# Editing an antibody Fv against a bacterial ferredoxin-type protein

The starting design is an antibody Fv whose heavy chain (HC) and light chain (LC) sit on a mostly loop-built face of a bacterial 4Fe-4S ferredoxin-type domain-containing protein.

Target: MKVTVNKDRCKECGLCIHHCPRKAISKCDVLNANGYYPVQVDDEACIACGMCYITCPDGVFHVSGNIEGEVK

Starting design: VH: QVQLVQSGAEVKKPGASVKVSCKASGYTFTGYLMHWVRQAPGQGLEWVGWILPAIGNTFYAQKFRGRVTMTRDTSISTAYMELSRLRSDDTAVYYCARESDRPGTSDFDYWGRGTLVTVSS VL: QAVLTQPPSVSGAPGQRVTISCTGSSSIVKVSNNFHWYQQLPGTAPKLLIYGNDERPSGVPDRFSGSKSGTSASLAITGLQAEDEADYYCQSELSDKRSTVFGGGTQLTVL

Computed backbone of the complex, before any changes:
Amino acid sequence: MKVTVNKDRCKECGLCIHHCPRKAISKCDVLNANGYYPVQVDDEACIACGMCYITCPDGVFHVSGNIEGEVK
Amino acid sequence: QVQLVQSGAEVKKPGASVKVSCKASGYTFTGYLMHWVRQAPGQGLEWVGWILPAIGNTFYAQKFRGRVTMTRDTSISTAYMELSRLRSDDTAVYYCARESDRPGTSDFDYWGRGTLVTVSS
Amino acid sequence: QAVLTQPPSVSGAPGQRVTISCTGSSSIVKVSNNFHWYQQLPGTAPKLLIYGNDERPSGVPDRFSGSKSGTSASLAITGLQAEDEADYYCQSELSDKRSTVFGGGTQLTVL
């Protein structure tokens, strides 16, 4: 899996869901440790483009693999 | 109405570079992946790579790594593809194509009309 | 040794049914991958014909249909018309989940 989610950092801001070009991100139906519904990534739809990593204000995503271009 | 308008035909000598542009209109440019696909005369479609315009990240087919650079200018909704160290077998029509945002698919729903790049001495 | 193999050409008479196969290399194309089909009329850019294995975009006649079996796909055209004479390409993602590839293309001739 090239994109992993730290669910306990997620605060439900929705930016990753809104900006995902593959619509691969949705909310879980189980609360995290801080009382939020965290996001999850559909590995079959995800292209590991890094959009969620760049957009997330809370450091929820880690993107690995061969991405060429600017990654923060 | 979605449109992808590409720059005009180019004639280059071997060893030169070419930069093709693709101006998008009728949709949110930063919300969709942009692909580049080429087609040599009488040949099939060959995928070159993609750019995510929102952040500038790219991924290239291995054949083109080291020679291709994809960029964009979001202020004018324009994607670019530059191919360096040209050789005669780079002669092709170069298309830009938008990837749809439909969940679970990666189809190319809109295409530019293509830019002919001819490499000859 | 193409990743997606299509017959180079097919032909049919007006009104008949033709199929175009797209055989994926099982080591590179995942069973879960979607296939898409493009029609390219002479001198024009490709146009999306079928997406997600079997879905038609608005404006594509229902005589065009797609199907998938494992890592292979098929495009069927019924009620063949002269205007269907074109090149047809299949497309699928590779197992690296970042790359895509086209089949070699099939030239359809209407007799």
């Amino acid at each position: 899996m090239k994109v992993t989610v730290n669910k306990d950092r997620c605060k439900e801001c929705g930016l990753c869901i809104h900006h995902c070009p593959r619509k691969a991100i949705s909310k879980c139906d189980v609360l995290n440790a801080n009382g939020y519904y965290p996001v999850q990534v559909d590995d079959e739809a995800c292209i590991a483009c890094g959009m969620c990593y760049i957009t997330c204000p809370d450091g929820v995503f880690h993107v690995s693999g061969n991405i060429e271009g600017e990654v923060k | 109405q979605v449109q992808l308008v590409q720059s005009g035909a180019e004639v280059k000598k071997p060893g030169a570079s070419v930069k093709v542009s693709c101006k998008a209109s009728g949709y949110t440019f930063t919300g969709y992946l942009m692909h580049w696909v080429r087609q040599a005369p009488g040949q099939g479609l060959e995928w070159v790579g993609w750019i995510l315009p929102a952040i500038g990240n790219t991924f290239y087919a291995q054949k083109f790594r080291g020679r291709v650079t994809m960029t964009r200018d979001t202020s004018i909704s324009t994607a670019y593809m530059e191919l360096s160290r040209l050789r005669s077998d780079d002669t092709a029509v170069y298309y830009c194509a938008r990837e749809s945002d439909r969940p679970g698919t990666s189809d190319f729903d809109y295409w530019g009309r293509g830019t002919l790049v001819t490499v000859s001495s | 040794q193409a990743v997606l193999t299509q017959p180079p050409s097919v032909s049919g008479a007006p009104g008949q049914r033709v199929t175009i196969s797209c055989t994926g290399s099982s080591s590179i194309v995942k069973v879960s991958n979607n296939f898409h089909w493009y029609q390219q009329l002479p001198g024009t850019a490709p146009k999306l014909l079928i997406y997600g294995n079997d879905e038609r975009p608005s404006g594509v006649p229902d005589r065009f249909s797609g199907s998938k079996s494992g890592t292979s796909a098929s495009l069927a055209i019924t009620g063949l018309q002269a205007e269907d004479e074109a090149d047809y390409y299949c497309q699928s993602e590779l197992s690296d989940k970042r790359s895509t590839v086209f089949g070699g293309g099939t030239q359809l001739t209407v007799l």

Numbering is sequential along each chain, and residues without an HC or LC label are the target's. Every structure and binding effect described here is a computed prediction, not a measurement.

HC L33, HC W50, HC L52 and HC I55 cover a hydrophobic patch formed by P21, I47, C49, M51 and I54. Beside it, HC E99 and LC E93 make salt bridges with R22, and HC D101 makes one with K23. Each variant is built on, and compared with, the best design so far, called the template.

## HC N57D

What happens when this CDR-H2 amide becomes an acid? The variant underperforms badly in silico. Asparagine hydrogen-bonds to the C49 backbone and rests against I67, while the aspartate variant cannot be placed reliably. Aspartate lacks a side-chain donor and adds charge, which probably suits this backbone poorly.

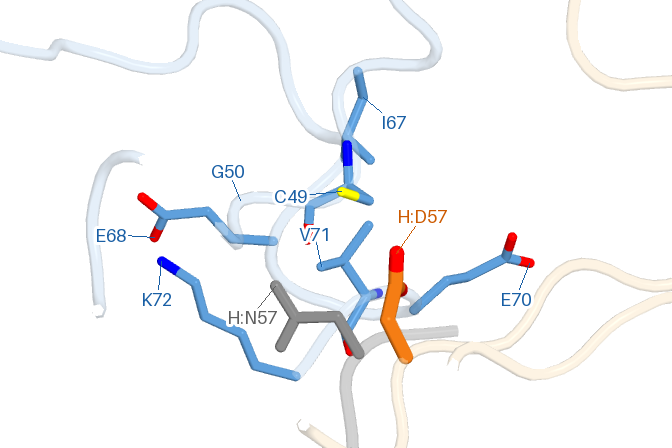
HC N57D is shown with the old side chain gray, the new one orange, and target residues including C49 and I67 blue. These views use one predicted model apiece and draw its polar contacts as dashes; a bond that most other predictions lack is treated as absent in the text.

## LC R98Q

How does glutamine compare with arginine in CDR-L3? It outperforms arginine in silico, and the variant becomes the template. Arginine bonds to the backbone of I47, A48, S64 and N66, but sits near the positive K2. Glutamine keeps only the bond and packing with I47, so relief from repulsion seems to outweigh the lost bonds.

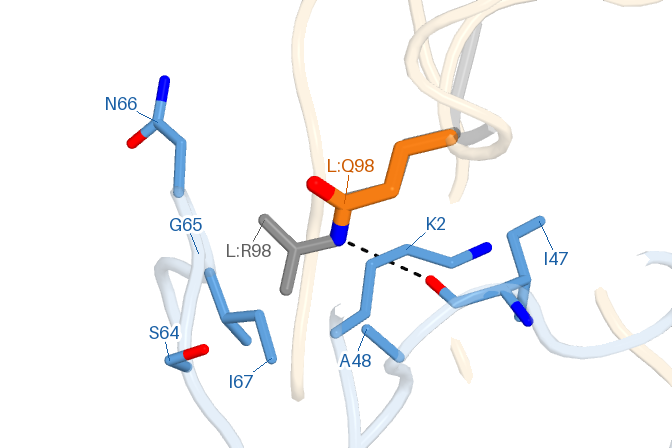
LC R98Q appears with target K2, I47, A48, S64 and N66.

## HC W50V

Can valine stand in for this CDR-H2 tryptophan? The edit is predicted to be very harmful. The ring lies against I47 and C49, and without it no dependable pose emerges. Valine is hydrophobic too, but presumably too short to fill the space.

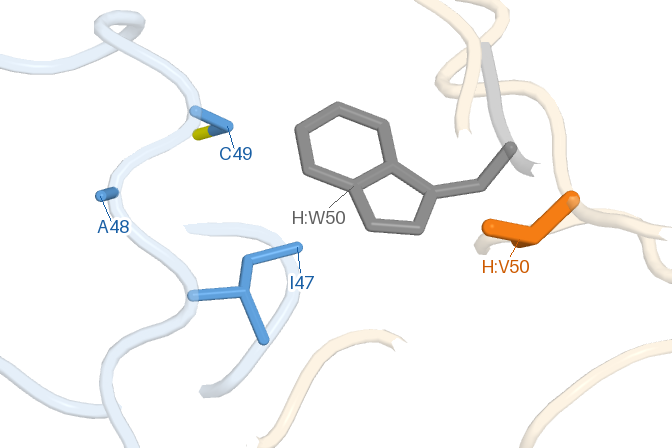
HC W50V is drawn beside target I47, A48 and C49.

## HC I55L + HC G56Y

What do leucine and tyrosine do side by side in CDR-H2? Together they underperform the template by a wide margin in silico. The isoleucine nestles against G50, M51 and I54, while the glycine grazes E68 through E70. The variant's placement is uncertain. Either altered branching or added bulk could spoil the fit.

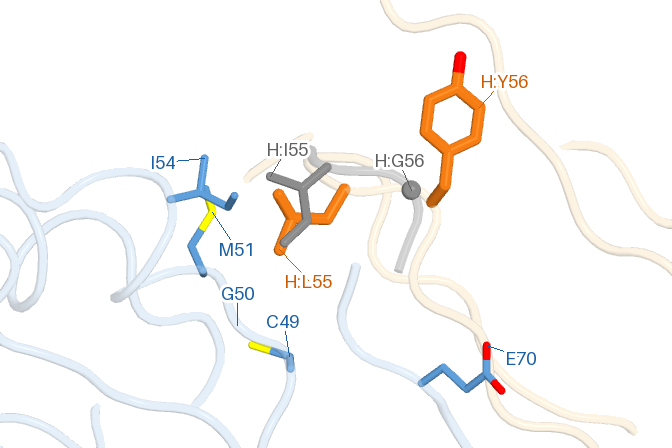
HC I55L + HC G56Y is shown with target G50, M51, I54 and E70.

## HC L33R + LC E93R

Does the site welcome arginines in CDR-H1 and CDR-L3? The pair is predicted to be severely harmful, and no trustworthy pose is found. One edit removes a hydrophobic partner of I47, and the other reverses a charge paired with R22. Both are plausible causes, but neither is isolated.

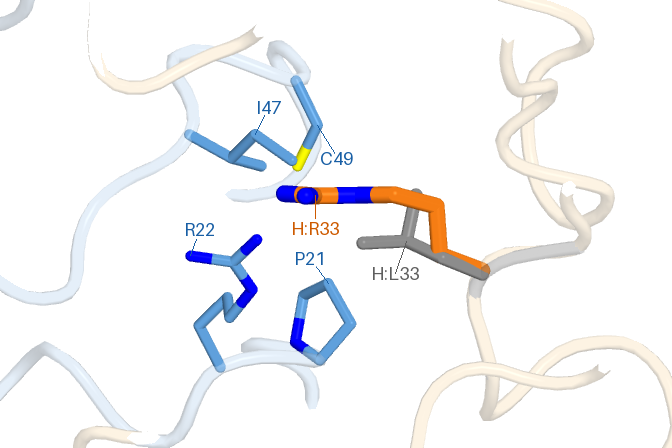
HC L33R, laid onto the earlier design's pose, appears with target P21, R22, I47 and C49.

## HC T58S + HC D101G

What comes of trimming side chains in CDR-H2 and CDR-H3? This variant outperforms the template in silico, and both edits carry forward. Serine keeps the backbone-to-backbone bond with E68 but drops threonine's other bond there. Glycine trades the K23 salt bridge and packing for a hydrogen bond from its own backbone. These contacts do not explain the gain or say which edit earns it.

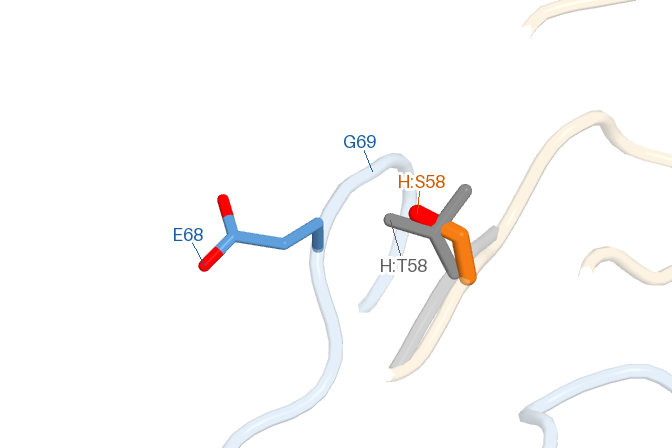
HC T58S is drawn with target E68 and G69.

## HC I55W

Would a larger hydrophobe suit this CDR-H2 position? Tryptophan underperforms heavily in silico. It retains G50 and I54 and reaches Y53 and V71, but gives up M51, while HC L52 loses P21. The ring may be displacing the loop from its seat on the patch.

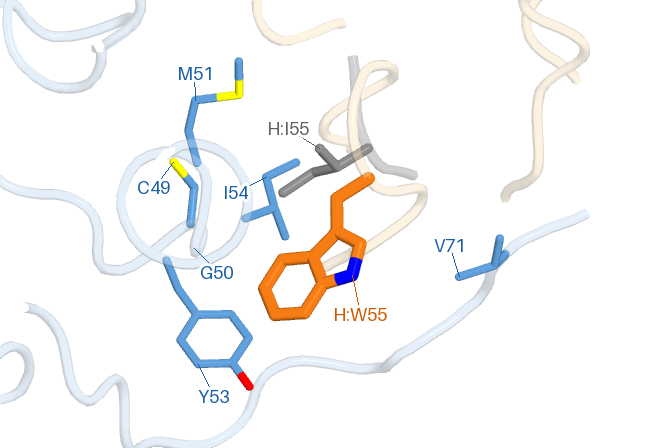
HC I55W sits among target G50, M51, Y53, I54 and V71.

## HC T105G

What if this CDR-H3 threonine loses its side chain? The edit is predicted to be helpful and joins the template. Threonine only brushes R22, whereas glycine bonds to it through its backbone, and HC G104 gains a backbone-to-backbone bond with R22. Glycine's flexibility probably lets the loop settle closer.

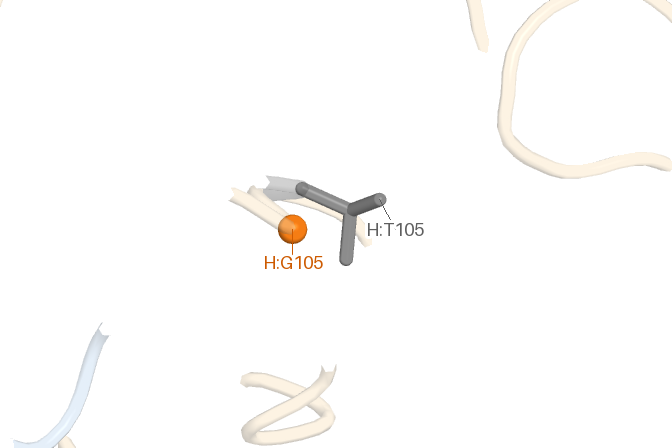
HC T105G is shown with no target residue near enough to draw.

## HC G101W

Is there a use for tryptophan earlier in CDR-H3? In silico, the variant underperforms. Glycine's backbone bond to K23 gives way to packing against P21 and K23 and a bond to the C20 backbone, and LC K97 now meets K2. The added contacts do not explain the decline, though lost flexibility might.

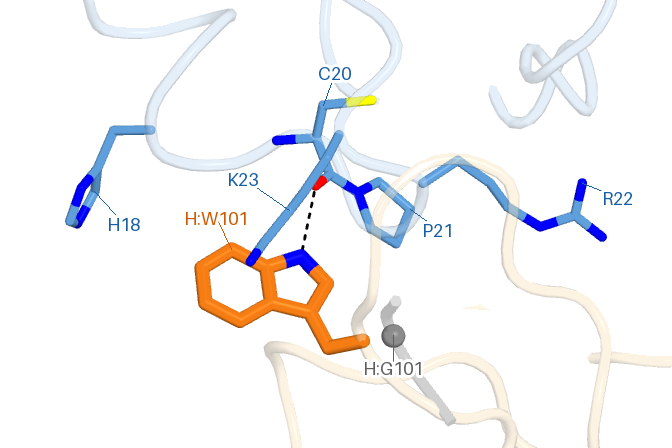
HC G101W appears beside target C20, P21 and K23.

## HC G56V + HC G101I

How do branched side chains fare in place of these CDR-H2 and CDR-H3 glycines? They are predicted to be very harmful together. Valine merely skims G69 through V71, and isoleucine swaps the K23 bond for contact with P21 and K23. HC N57 loses a bond to the E70 backbone, and HC G104 its bond to R22. Stiffer residues may distort either loop or both.

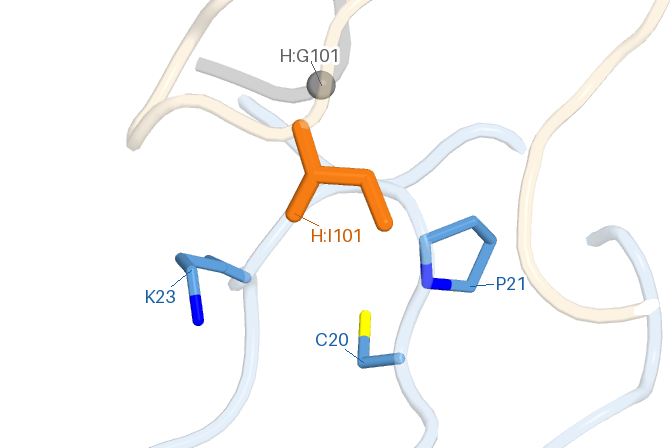
HC G101I is drawn with target C20, P21 and K23.

## HC E99D

Does the length of this CDR-H3 acid matter? Shortening it is predicted to be harmful. The R22 salt bridge survives and HC S106 gains a bond to R22, but glutamate's packing disappears. HC G104 and HC G105 lose their R22 bonds, and HC P103 leaves K23. The loop apparently rearranges to accommodate the shorter reach.

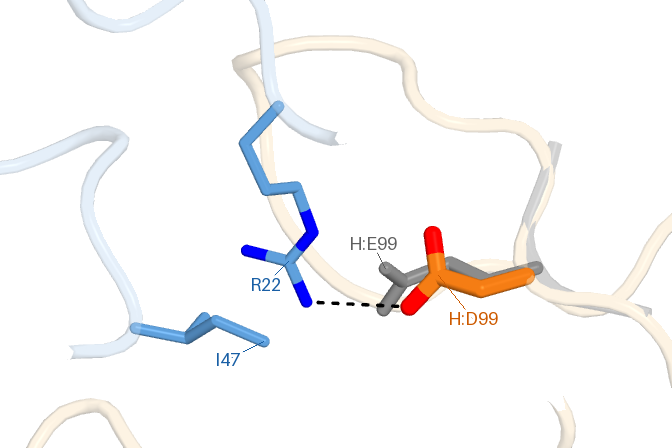
HC E99D is shown near target R22 and I47.

## HC G31F

What does a phenylalanine bring to CDR-H1? It is predicted to be harmless but no improvement, so the template stands. Glycine hardly reaches P21, while the ring leans on H18 and H19. This peripheral contact seems to count for little.

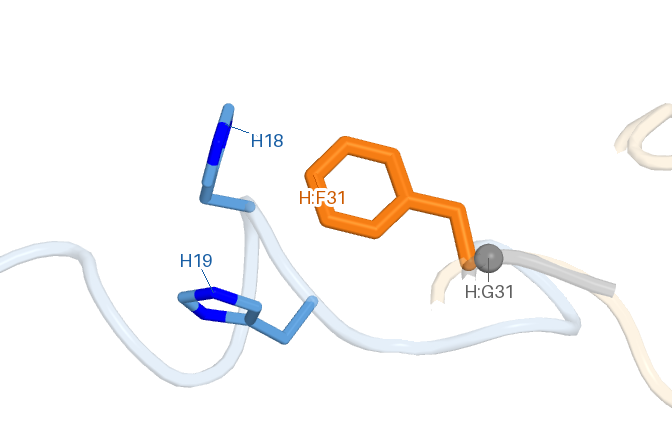
HC G31F appears with target H18 and H19.

## HC G105E

How about another acid in CDR-H3? Glutamate underperforms glycine in silico. The backbone bond to R22 persists and LC Q98 gains packing against I47, but no new salt bridge forms. The contacts leave the result unexplained; the loop may simply favor glycine here.

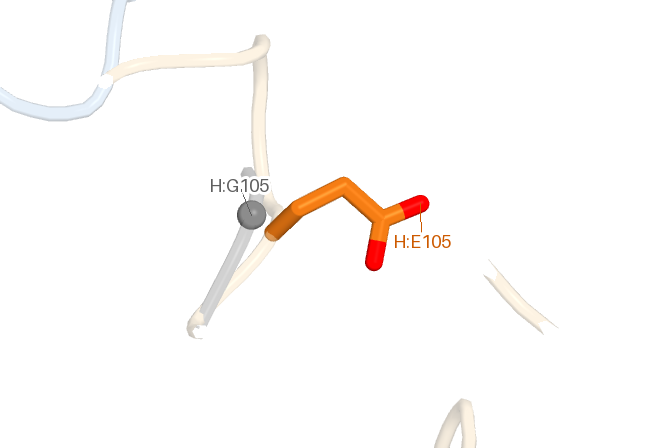
HC G105E is shown with no target residue within drawing distance.

## LC Q98Y

Could tyrosine serve at this CDR-L3 position? The edit is predicted to be harmful. In the current template, glutamine touches K2 and bonds to the I47 backbone. Tyrosine instead lies against A48 and I67 and bonds to the S64 backbone, which appears to be a poor exchange.

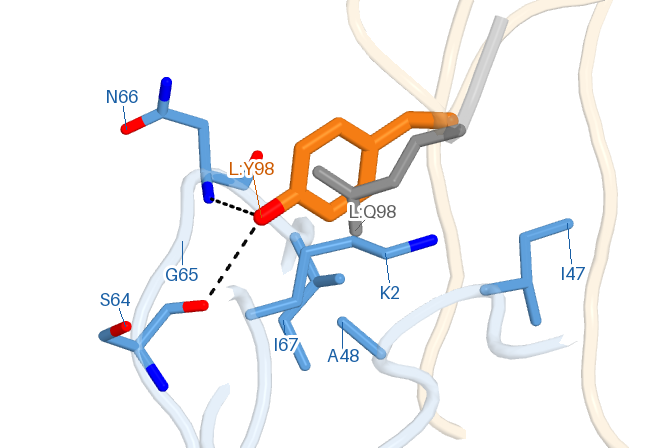
LC Q98Y is drawn among target K2, I47, A48, S64 and I67.

## HC G105T + LC Q98R

What follows from restoring the starting residues at these CDR3 positions? The variant underperforms sharply in silico. The R22 bonds from HC positions 104 and 105 vanish, and arginine regains backbone bonds but again puts positive charge near K2. This agrees with the earlier single edits at both positions.

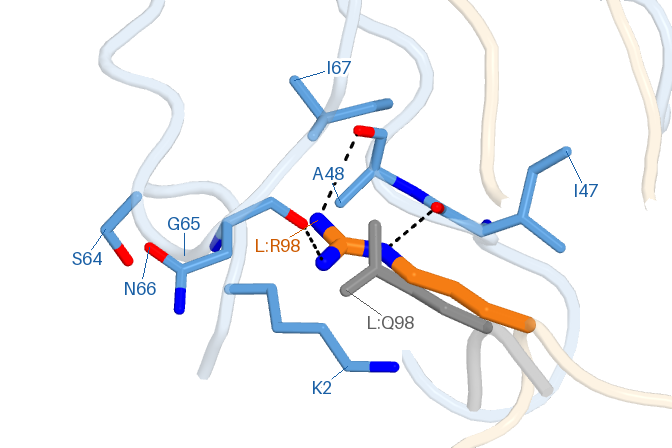
LC Q98R appears with target K2, I47, A48 and N66.

## HC F59Y + LC D96L

What about adding a hydroxyl in CDR-H2 while removing an acid from CDR-L3? The pair performs about level with the template in silico and is not kept. Either ring rests on N66, leucine loses aspartate's faint contact with K2, and LC Q98 gains a bond to the N66 backbone. The effects may be small or may cancel.

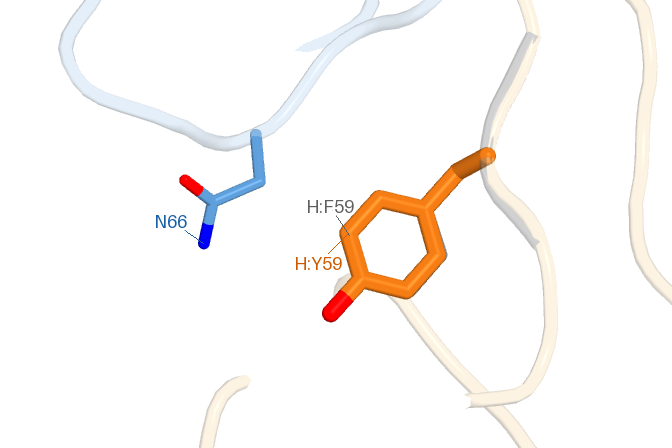
HC F59Y is shown beside target N66.

## HC T58S + HC D101G + HC T105G + LC R98Q

The best design overall carries these edits. It far outperforms the starting design in silico, and its interface is predicted with confidence.

Final design: VH: QVQLVQSGAEVKKPGASVKVSCKASGYTFTGYLMHWVRQAPGQGLEWVGWILPAIGNSFYAQKFRGRVTMTRDTSISTAYMELSRLRSDDTAVYYCARESGRPGGSDFDYWGRGTLVTVSS VL: QAVLTQPPSVSGAPGQRVTISCTGSSSIVKVSNNFHWYQQLPGTAPKLLIYGNDERPSGVPDRFSGSKSGTSASLAITGLQAEDEADYYCQSELSDKQSTVFGGGTQLTVL

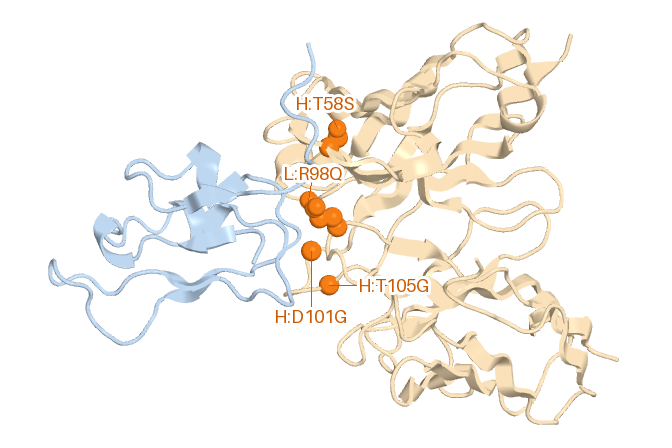
The whole final complex shows the target in pale blue and the binder in pale orange, with side chains that differ from the start as orange spheres.

## What this target wants from a binder

The predictions favor closely fitted hydrophobic cover for P21, I47, C49, M51 and I54, supplied by HC L33, HC W50, HC L52 and HC I55. Shape appears to matter, since both shrinking HC W50 and enlarging HC I55 fare poorly.

Around R22 and K23, they favor glutamates at HC 99 and LC 93 and a glycine-rich CDR-H3 that bonds through its backbone, with the clearest support for HC G105. Exposed target backbone is best met by neutral amides at HC 57 and LC 98.

They disfavor positive charge beside K2, aspartate at HC 57 or HC 99, and bulk at HC 101 or HC 105. Bulk at HC 56 and arginine at HC 33 or LC 93 are also suspect, though tested only in pairs. Extra contacts alone do not reliably improve predicted binding, especially when they displace existing ones.